Target, a DUF695 domain-containing protein from Bacteroidota: MAKARCFDIALIKFKEIQNRFPHLIMTLDYDDEFVDLSMEIPKQSGIDFDICLNLQNEDELHIVTNYLWCQFFSAHSELLVEKFFESVVGLINGNYRILQYVRNDEVYKAFLQKPKDDNWETIYKGYQKIRMPWTTVKKNVIQNGKDSKLITIHKVNS

Starting binder, a 120-residue nanobody (VHH): QVQLQESGGGLVQAGGSLRLSCAASGSIFSIYAMGWYRQAPGKQRELVAHSFDADGTDYADSVKGRFTISRDNAKNTVYLQMNSLKPEDTAVYYCNAMVYRRGGGGRSYWGQGTQVTVSS

Here is the predicted structure of the unmutated complex.
């Protein structure tokens, strides 16, 4: 009962995403060897980077990109299902962004963010190191429909 | 295919320590993250700690300062040192590995879990 519900929920949400963006190529796969359900949204006109969505291990919703991998656990929670859905829609329509912090050409922090007033709210932490060195860091902002830029920032800690 | 083998669970008095280990083996292209989740009776499974690259970690607020995750990349093995254990830490602890596949996408793998019981 719970297993069938999570699959049905995921399928409904994946189809809602397809219907929200009928001009985009999104390929559902019911017969993937490794996951319960997947949808591929390749780079194309209107989509600047590949997005893979899947349900795996019965109740886990995943958003996989080259810049951040989000694992939403669990699809039994309406709150987390809604967070997943809003995140996918936001990534596609360019309202959400992926923020990476880069040091020595290596990503050491990655966040999924939504707009909040004049700023950004982190809704998923994908990766971070617990270190406070005095080094130059750069931001890499990935946001559909906008040019990706490395922005140099300095940690100022007087 | 990837297999996760866990060890180190058990029964311990409050204030004690345990060390969990989890080794990943099989056809591994590239590991994105390894870590630990836990599930107490009647609760949803929750993140305890993730280890990414060399110094990259993330901890649940409830375990910060008490638990330390570390990784041996040569052995594809992750460790969780659990100090100052509390009865609230009682749960089944699951190893997790998030592994990229060749050709794109990725898969999350889970161990079978190991019981940690902290008595007062």
């Amino acid at each position: 009962m719970a297993k069938a519900r999570c699959f049905d929920i995921a399928l409904i949400k994946f189809k809602e995403i397809q219907n929200r963006f009928p001009h985009l190529i999104m390929t559902l796969d019911y017969d993937d060897e490794f996951v319960d359900l997947s949808m591929e949204i390749p780079k194309q006109s209107g989509i600047d980077f590949d997005i893979c969505l899947n349900l795996q291990n019965e109740d886990e919703l995943h958003i996989v990109t080259n810049y951040l991998w989000c694992q939403f656990f669990s699809a039994h929670s309406e709150l987390l299902v809604e967070k997943f859905f809003e995140s996918v829609v936001g990534l596609i329509n360019g309202n959400y962004r992926i923020l990476q912090y880069v040091r020595n050409d290596e990503v050491y922090k990655a966040f999924l963010q939504k707009p909040k007033d004049d700023n950004w709210e982190t809704i998923y932490k994908g990766y971070q190191k617990i270190r406070m060195p005095w080094t130059t860091v750069k931001k890499n902002v990935i946001q559909n429909g906008k040019d990706s830029k490395l922005i140099t920032i300095h940690k100022v800690n007087s | 295919q990837v297999q996760l083998q866990e060890s180190g669970g058990g029964l311990v008095q409050a204030g004690g320590s345990l060390r969990l280990s989890c080794a990943a083996s099989g056809s591994i292209f590239s590991i994105y993250a390894m870590g630990w989740y836990r599930q107490a009776p009647g609760k949803q499974r929750e993140l305890v700690a993730h280890s990414f690259d060399a110094d990259g970690t993330d901890y649940a607020d409830s375990v910060k300062g008490r638990f330390t995750i570390s990784r041996d990349n040569a052995k594809n093995t992750v460790y969780l040192q659990m100090n100052s254990l509390k009865p609230e830490d009682t749960a089944v602890y699951y190893c997790n590995a998030m592994v990229y596949r060749r050709g794109g996408g990725g898969r999350s793998y889970w161990g079978q879990g190991t019981q940690v019981t902290v008595s007062s």

The site is a set of target strands carrying Gln56, Glu60, Val64, Trp69, Gln71 and Tyr124 to Tyr127, bordered by loops carrying Phe34, Asn57, Phe73 and Gln128. The nanobody, numbered sequentially along its chain, meets it with all three CDRs and with framework residues Tyr37, Arg45 and Trp110. Every structure and effect described here is a prediction, and none rests on a binding measurement.

Each step alters the reference, meaning the best design so far, and is compared with it. A substitution is carried forward only if it improves on that reference.

We begin with p.Asp53Val in CDR2, where the aspartate has no lasting contact with the target. The variant ranks level with the reference. Valine only grazes the target's Gln128 and Lys129, probably too lightly to matter.

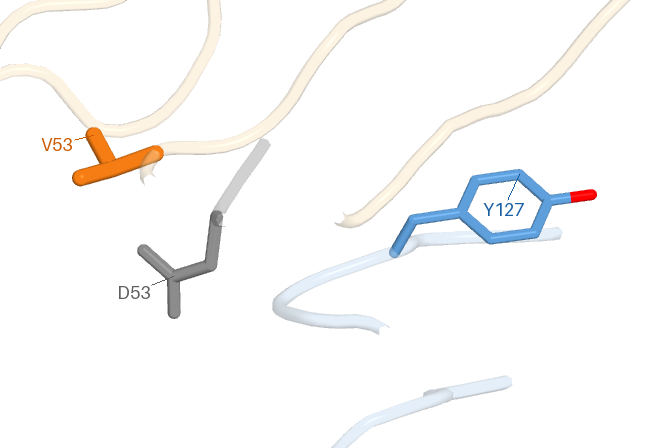
The p.Asp53Val substitution near target Tyr127, with the old side chain in gray, the new one in orange and target residues in blue. Here and below, any dashes link polar atoms that lie close in one sampled model; the discussion ignores those that don't recur across predictions.

In CDR3, p.Arg107Thr replaces an arginine that lies against the target's Phe34 and hydrogen bonds to its backbone. Predicted affinity is essentially unchanged. The shorter threonine merely brushes target Phe34, Val35, Gln56 and Trp69, which suggests that the arginine's contacts are worth little overall.

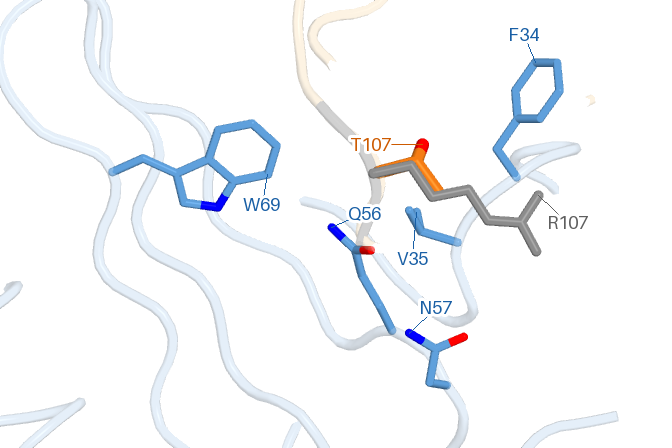
The p.Arg107Thr substitution with target Phe34, Val35, Gln56, Asn57 and Trp69.

At the same position, p.Arg107Lys exchanges that arginine, with its hold on Phe34, for another long, positive side chain. This design scores above the reference and takes its place. Lysine still rests against Phe34 and now hydrogen bonds to the target's Asn57, a bond reported for neither arginine nor threonine and a plausible source of the gain. The binder's Gln1 also settles against Phe34, but it does so in both earlier steps without evident benefit.

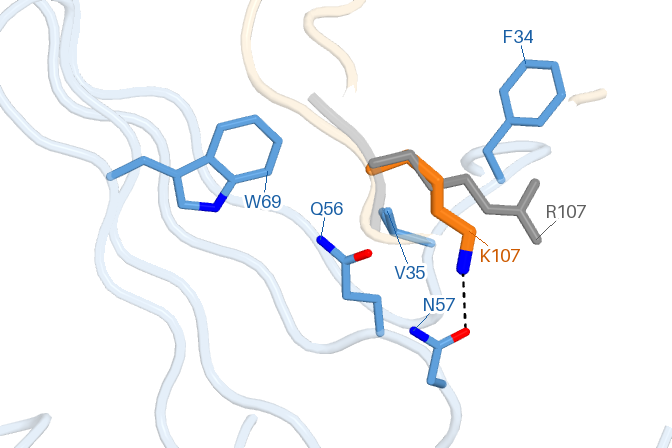
The p.Arg107Lys substitution with target Phe34, Gln56, Asn57 and Trp69.

The substitution p.Gly105Ser adds a small side chain where CDR3 skims the target's Glu40, Cys52 and Val64. The ranking hardly moves. Serine has only a faint contact with Cys52, so it seems to fit without contributing.

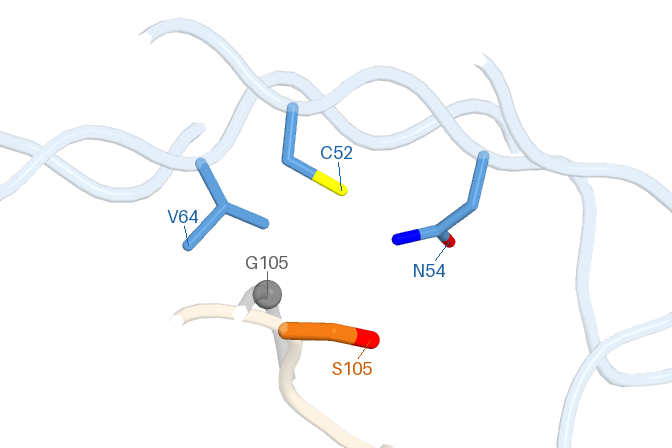
The p.Gly105Ser substitution with target Cys52, Asn54 and Val64.

With p.Asp53Trp, a large aromatic ring replaces the unengaged CDR2 aspartate. The variant scores on a par with the reference. Tryptophan finds no consistent partner either, and hydrophobic bulk presumably earns nothing without a surface to cover.

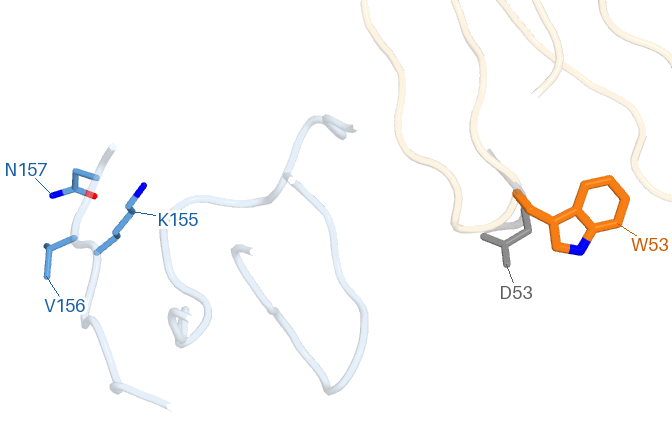
The p.Asp53Trp substitution with target Lys155, Val156 and Asn157.

In CDR1, p.Ser30Tyr changes a serine that makes no regular contact with the target. Predicted affinity decreases. Tyrosine does not engage the target either, so the contacts leave this loss unexplained.

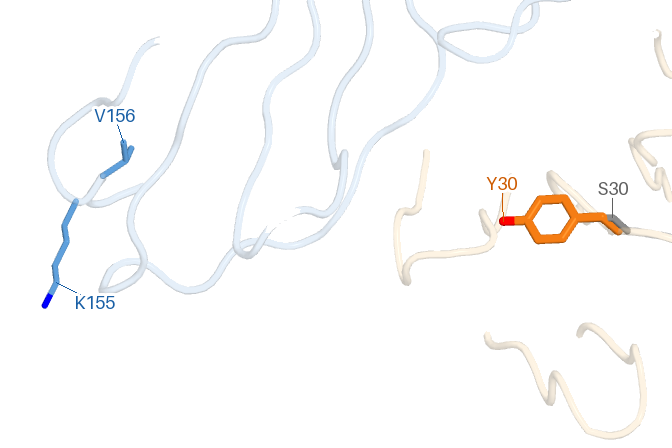
The p.Ser30Tyr substitution with target Lys155 and Val156.

Next, p.Gly104Lys puts a positive charge on a CDR3 position that lightly touches the target's Glu40. The design ranks neither higher nor lower to any clear degree, although lysine forms a salt bridge with target Asp29. Exposed ion pairs often yield little, because both partners give up water and a flexible side chain must become ordered. That may be the case here.

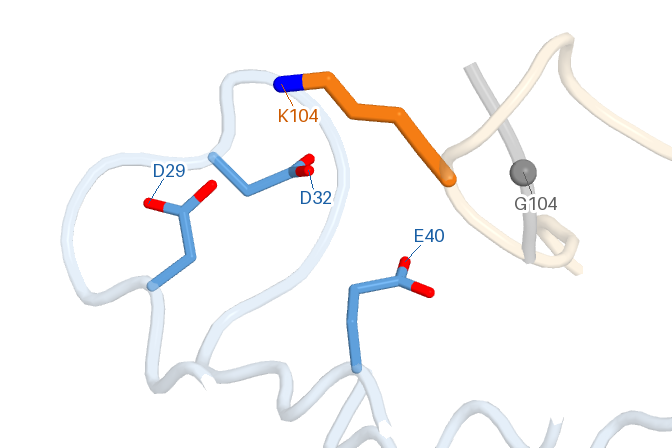
The p.Gly104Lys substitution with target Asp29, Asp32 and Glu40.

The substitution p.Met98Glu alters a CDR3 methionine that lies across the target's Trp69 and Gln71. The variant scores far below the reference. Glutamate keeps the contact with Trp69 but loses Gln71. It probably also pays heavily for bringing a charge into a place suited to a flexible, nonpolar chain.

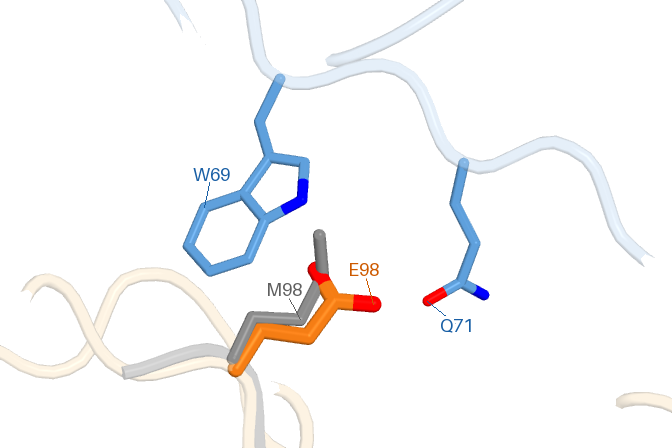
The p.Met98Glu substitution with target Trp69 and Gln71.

Back in CDR2, p.Phe52Asn removes a ring that rests on the target's Gly126 and Tyr127. Predicted affinity holds about steady. Asparagine retains the contact with Tyr127, so an aromatic side chain appears to be dispensable here.

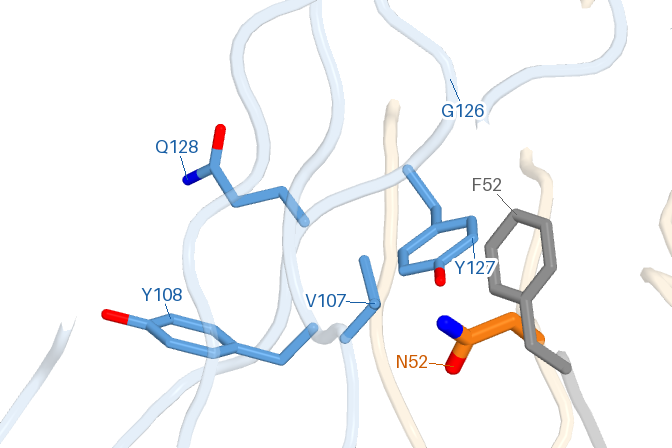
The p.Phe52Asn substitution with target Gly126, Tyr127 and Gln128.

With p.Gly106Met, a side chain appears on a CDR3 residue whose backbone hydrogen bonds to the target's Gln56. The design ranks higher and becomes the reference, now carrying Lys107 and Met106. The backbone bond survives, and methionine reaches target Val64 and Trp69, covering nonpolar surface that glycine cannot. This is the likeliest reason for the gain, though the pose shifts too. The binder's Ser108 gains a hydrogen bond to Glu60, its Arg101 trades a salt bridge with Asp32 for contact with Phe34, and its Gln1 leaves Phe34.

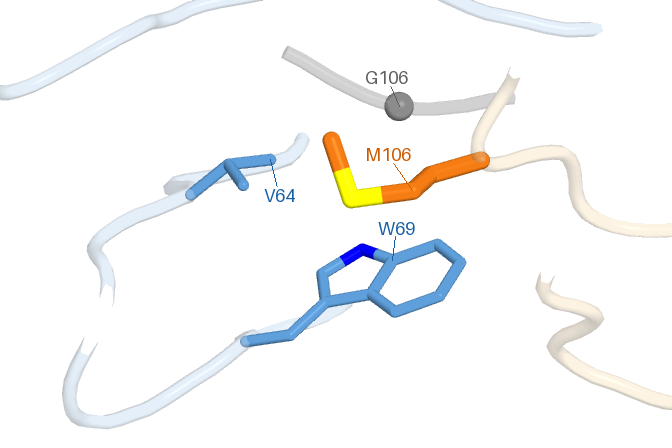
The p.Gly106Met substitution with target Val64 and Trp69.

One residue earlier, p.Gly105Met makes the same exchange at a glycine that, in the shifted pose, has no persistent target contact. Predicted affinity decreases sharply. Methionine only skims the target's Asp32 and Phe34, and the binder's Tyr37 loses its contact with Phe73. Since serine was tolerated in the earlier reference, this position may accept a small side chain while a long one disturbs the seating of the loop.

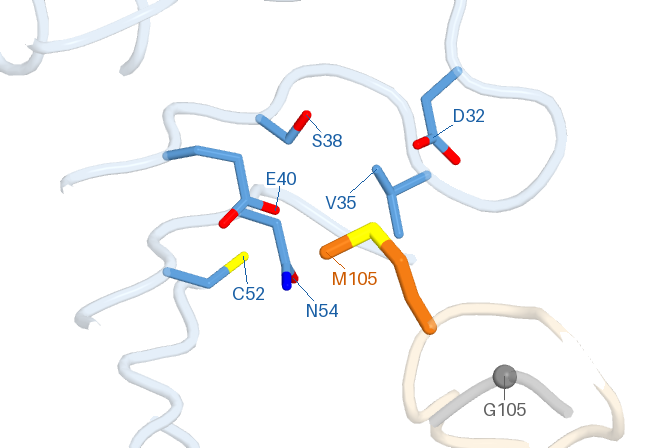
The p.Gly105Met substitution with target Asp32, Val35, Glu40 and Cys52.

In CDR1, p.Tyr32Arg replaces a tyrosine that now sits against the target's Trp69 and Tyr127 and hydrogen bonds to the Trp69 backbone. The variant ranks much lower. Arginine touches Trp69 and Gln128 but gives up both Tyr127 and the hydrogen bond, and the binder's Asn96 loses its bond to Gln71. Tyrosine likely suits the spot because it offers a ring to aromatic neighbours and a hydroxyl to the backbone at once.

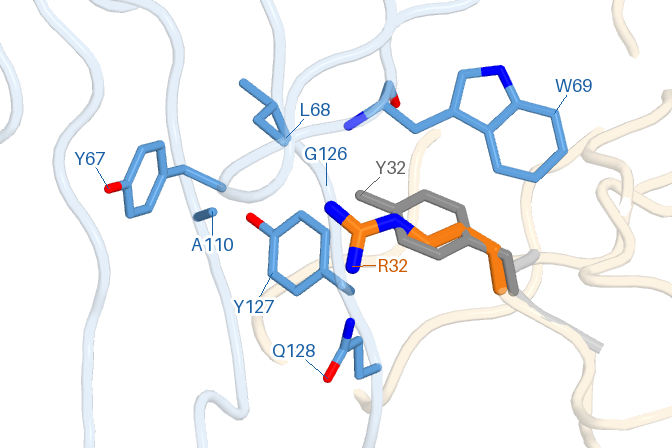
The p.Tyr32Arg substitution with target Trp69, Tyr127 and Gln128.

The substitution p.Met98Tyr puts an aromatic ring in place of the methionine spanning target Trp69 and Gln71. It scores far below the reference. The complex cannot be placed reliably, so there are no new contacts to interpret. Taken with the glutamate result, this suggests a snug space that accepts neither charge nor rigid bulk.

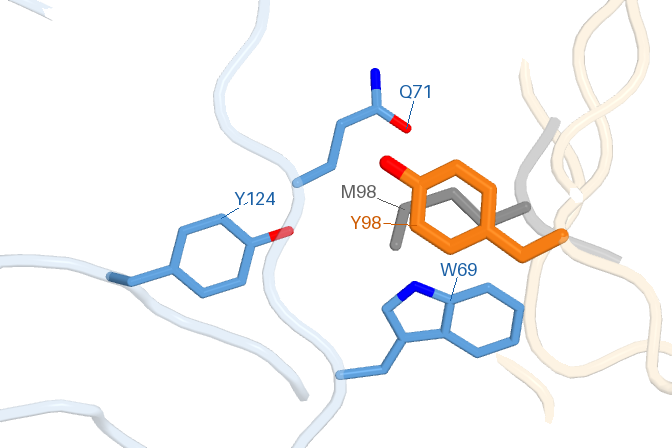
The p.Met98Tyr substitution with target Trp69, Gln71 and Tyr124.

Nearby in CDR3, p.Tyr100Arg changes another residue that leans on the target's Trp69. Predicted affinity decreases. Arginine can in principle stack on a tryptophan, but here it makes no stable contact with the target, and the lost aromatic packing probably accounts for the drop.

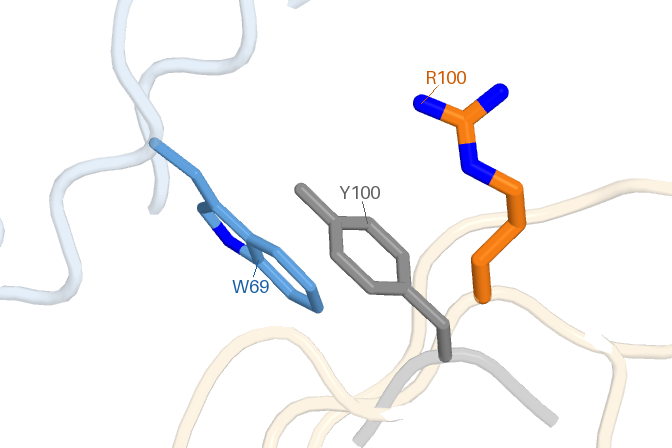
The p.Tyr100Arg substitution with target Trp69.

Between those CDR3 positions, p.Val99Leu slightly enlarges a residue that only grazes target Trp69. The design ranks much lower. Leucine's contact is just as faint, so direct contacts do not explain the loss. Elsewhere, the binder's Ser108 loses its hydrogen bond to Glu60, while its Thr57 gains a backbone bond with Gln128. The beta-branched valine may help to hold CDR3 in shape.

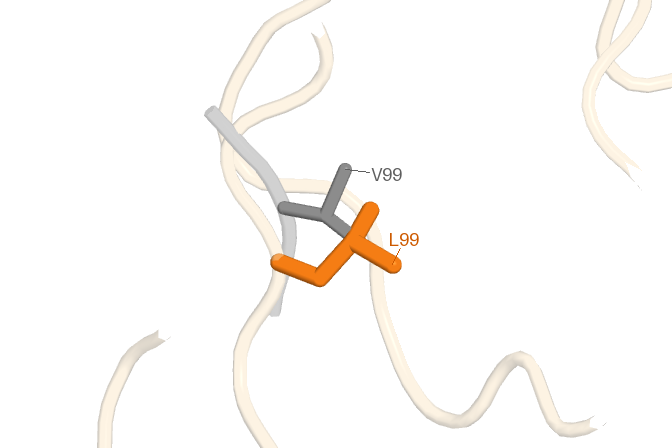
The p.Val99Leu substitution, with no target residue close enough to be drawn.

In CDR2, p.Phe52Arg replaces the phenylalanine, which in the current pose touches the target's Lys125, Gly126 and Gln128. Predicted affinity increases, and Arg52 joins Met106 and Lys107 in the reference. Arginine lies along target Tyr124, Gly126 and Tyr127. Its length and flat, charged tip suit tyrosine rings, and reaching Tyr124, as neither phenylalanine nor asparagine does, may explain the advantage.

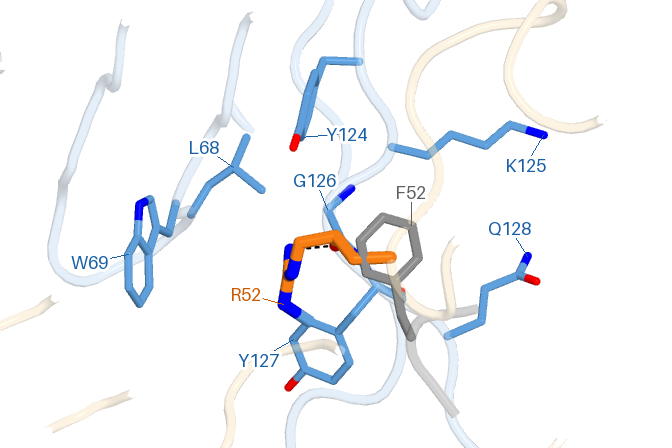
The p.Phe52Arg substitution with target Tyr124, Lys125, Gly126, Tyr127 and Gln128.

The substitution p.Ser108Ile alters a CDR3 serine that hydrogen bonds to the target's Gln56 and Asn57 through its backbone, and also bonds to Glu60 and Gln71. The variant scores far below the reference, and no trustworthy pose emerges. Isoleucine lacks the hydroxyl and adds branched bulk, so it probably both starves and crowds this polar network.

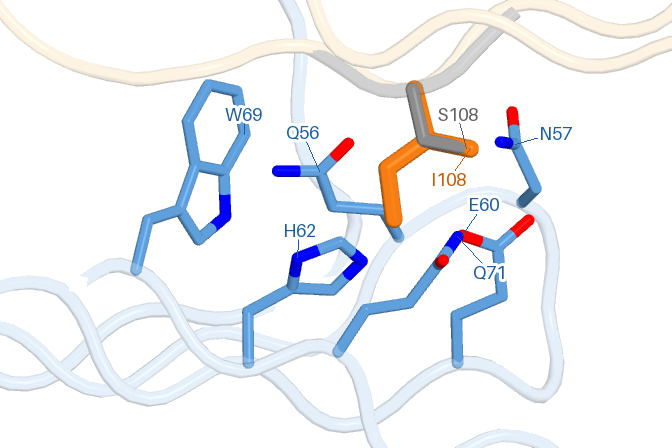
The p.Ser108Ile variant laid onto the earlier design's pose, with target Gln56, Asn57, Glu60 and Gln71.

With p.Asp53Ile we return to the CDR2 aspartate, which now brushes the target's Lys125 and Gln128. Predicted affinity decreases steeply. Isoleucine makes only a glancing contact with Lys129, which does not account for so large a loss. Valine and tryptophan were tolerated here, but before the pose shifted and Arg52 arrived next door, so tolerance at this position may depend on its surroundings.

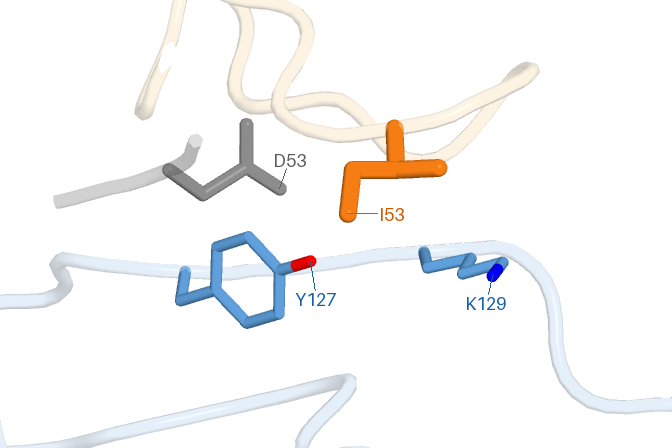
The p.Asp53Ile substitution, with the old binder laid onto the new pose, beside target Tyr127 and Lys129.

The best design overall is p.Phe52Arg/p.Gly106Met/p.Arg107Lys. It ranks far higher than the starting nanobody, and its interface is predicted with confidence.

Its sequence: QVQLQESGGGLVQAGGSLRLSCAASGSIFSIYAMGWYRQAPGKQRELVAHSRDADGTDYADSVKGRFTISRDNAKNTVYLQMNSLKPEDTAVYYCNAMVYRRGGGMKSYWGQGTQVTVSS

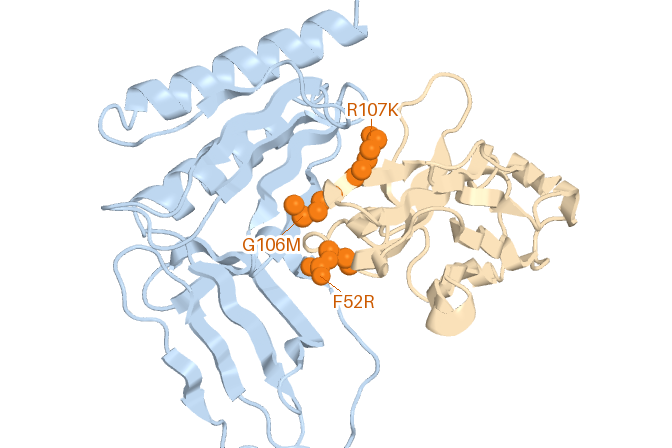
The whole final complex, with the target in pale blue, the binder in pale orange and the side chains that differ from the start as orange spheres.

The predictions favor a binder that surrounds the target's Trp69 with aromatic and nonpolar side chains: tyrosines at 32 and 100, a slender methionine at 98, and another methionine at 106 that also covers target Val64. Beside this core they favor a small hydrogen-bonding residue, Ser108, among the target's Gln56, Asn57, Glu60 and Gln71. At the edges, particular long, positive side chains do best, with Lys107 reaching target Asn57 and the Phe34 backbone, and Arg52 lying along target Tyr124 and Tyr127. The binder's Tyr37, Arg45 and Trp110 gather around target Phe73, its Asn96 bonds to Gln71 and its Arg101 meets Phe34, though no step tests these residues.

The same predictions argue against charge at binder positions 32, 98 and 100, and against extra bulk at 98, 105 and 108. They also favor leaving Ser30, Val99 and, in the improved design, Asp53 alone, even though these hardly meet the target. Added hydrophobic size is rewarded where it lands on nonpolar target surface, as at 106, while a salt bridge from position 104 at the rim brings no predicted gain.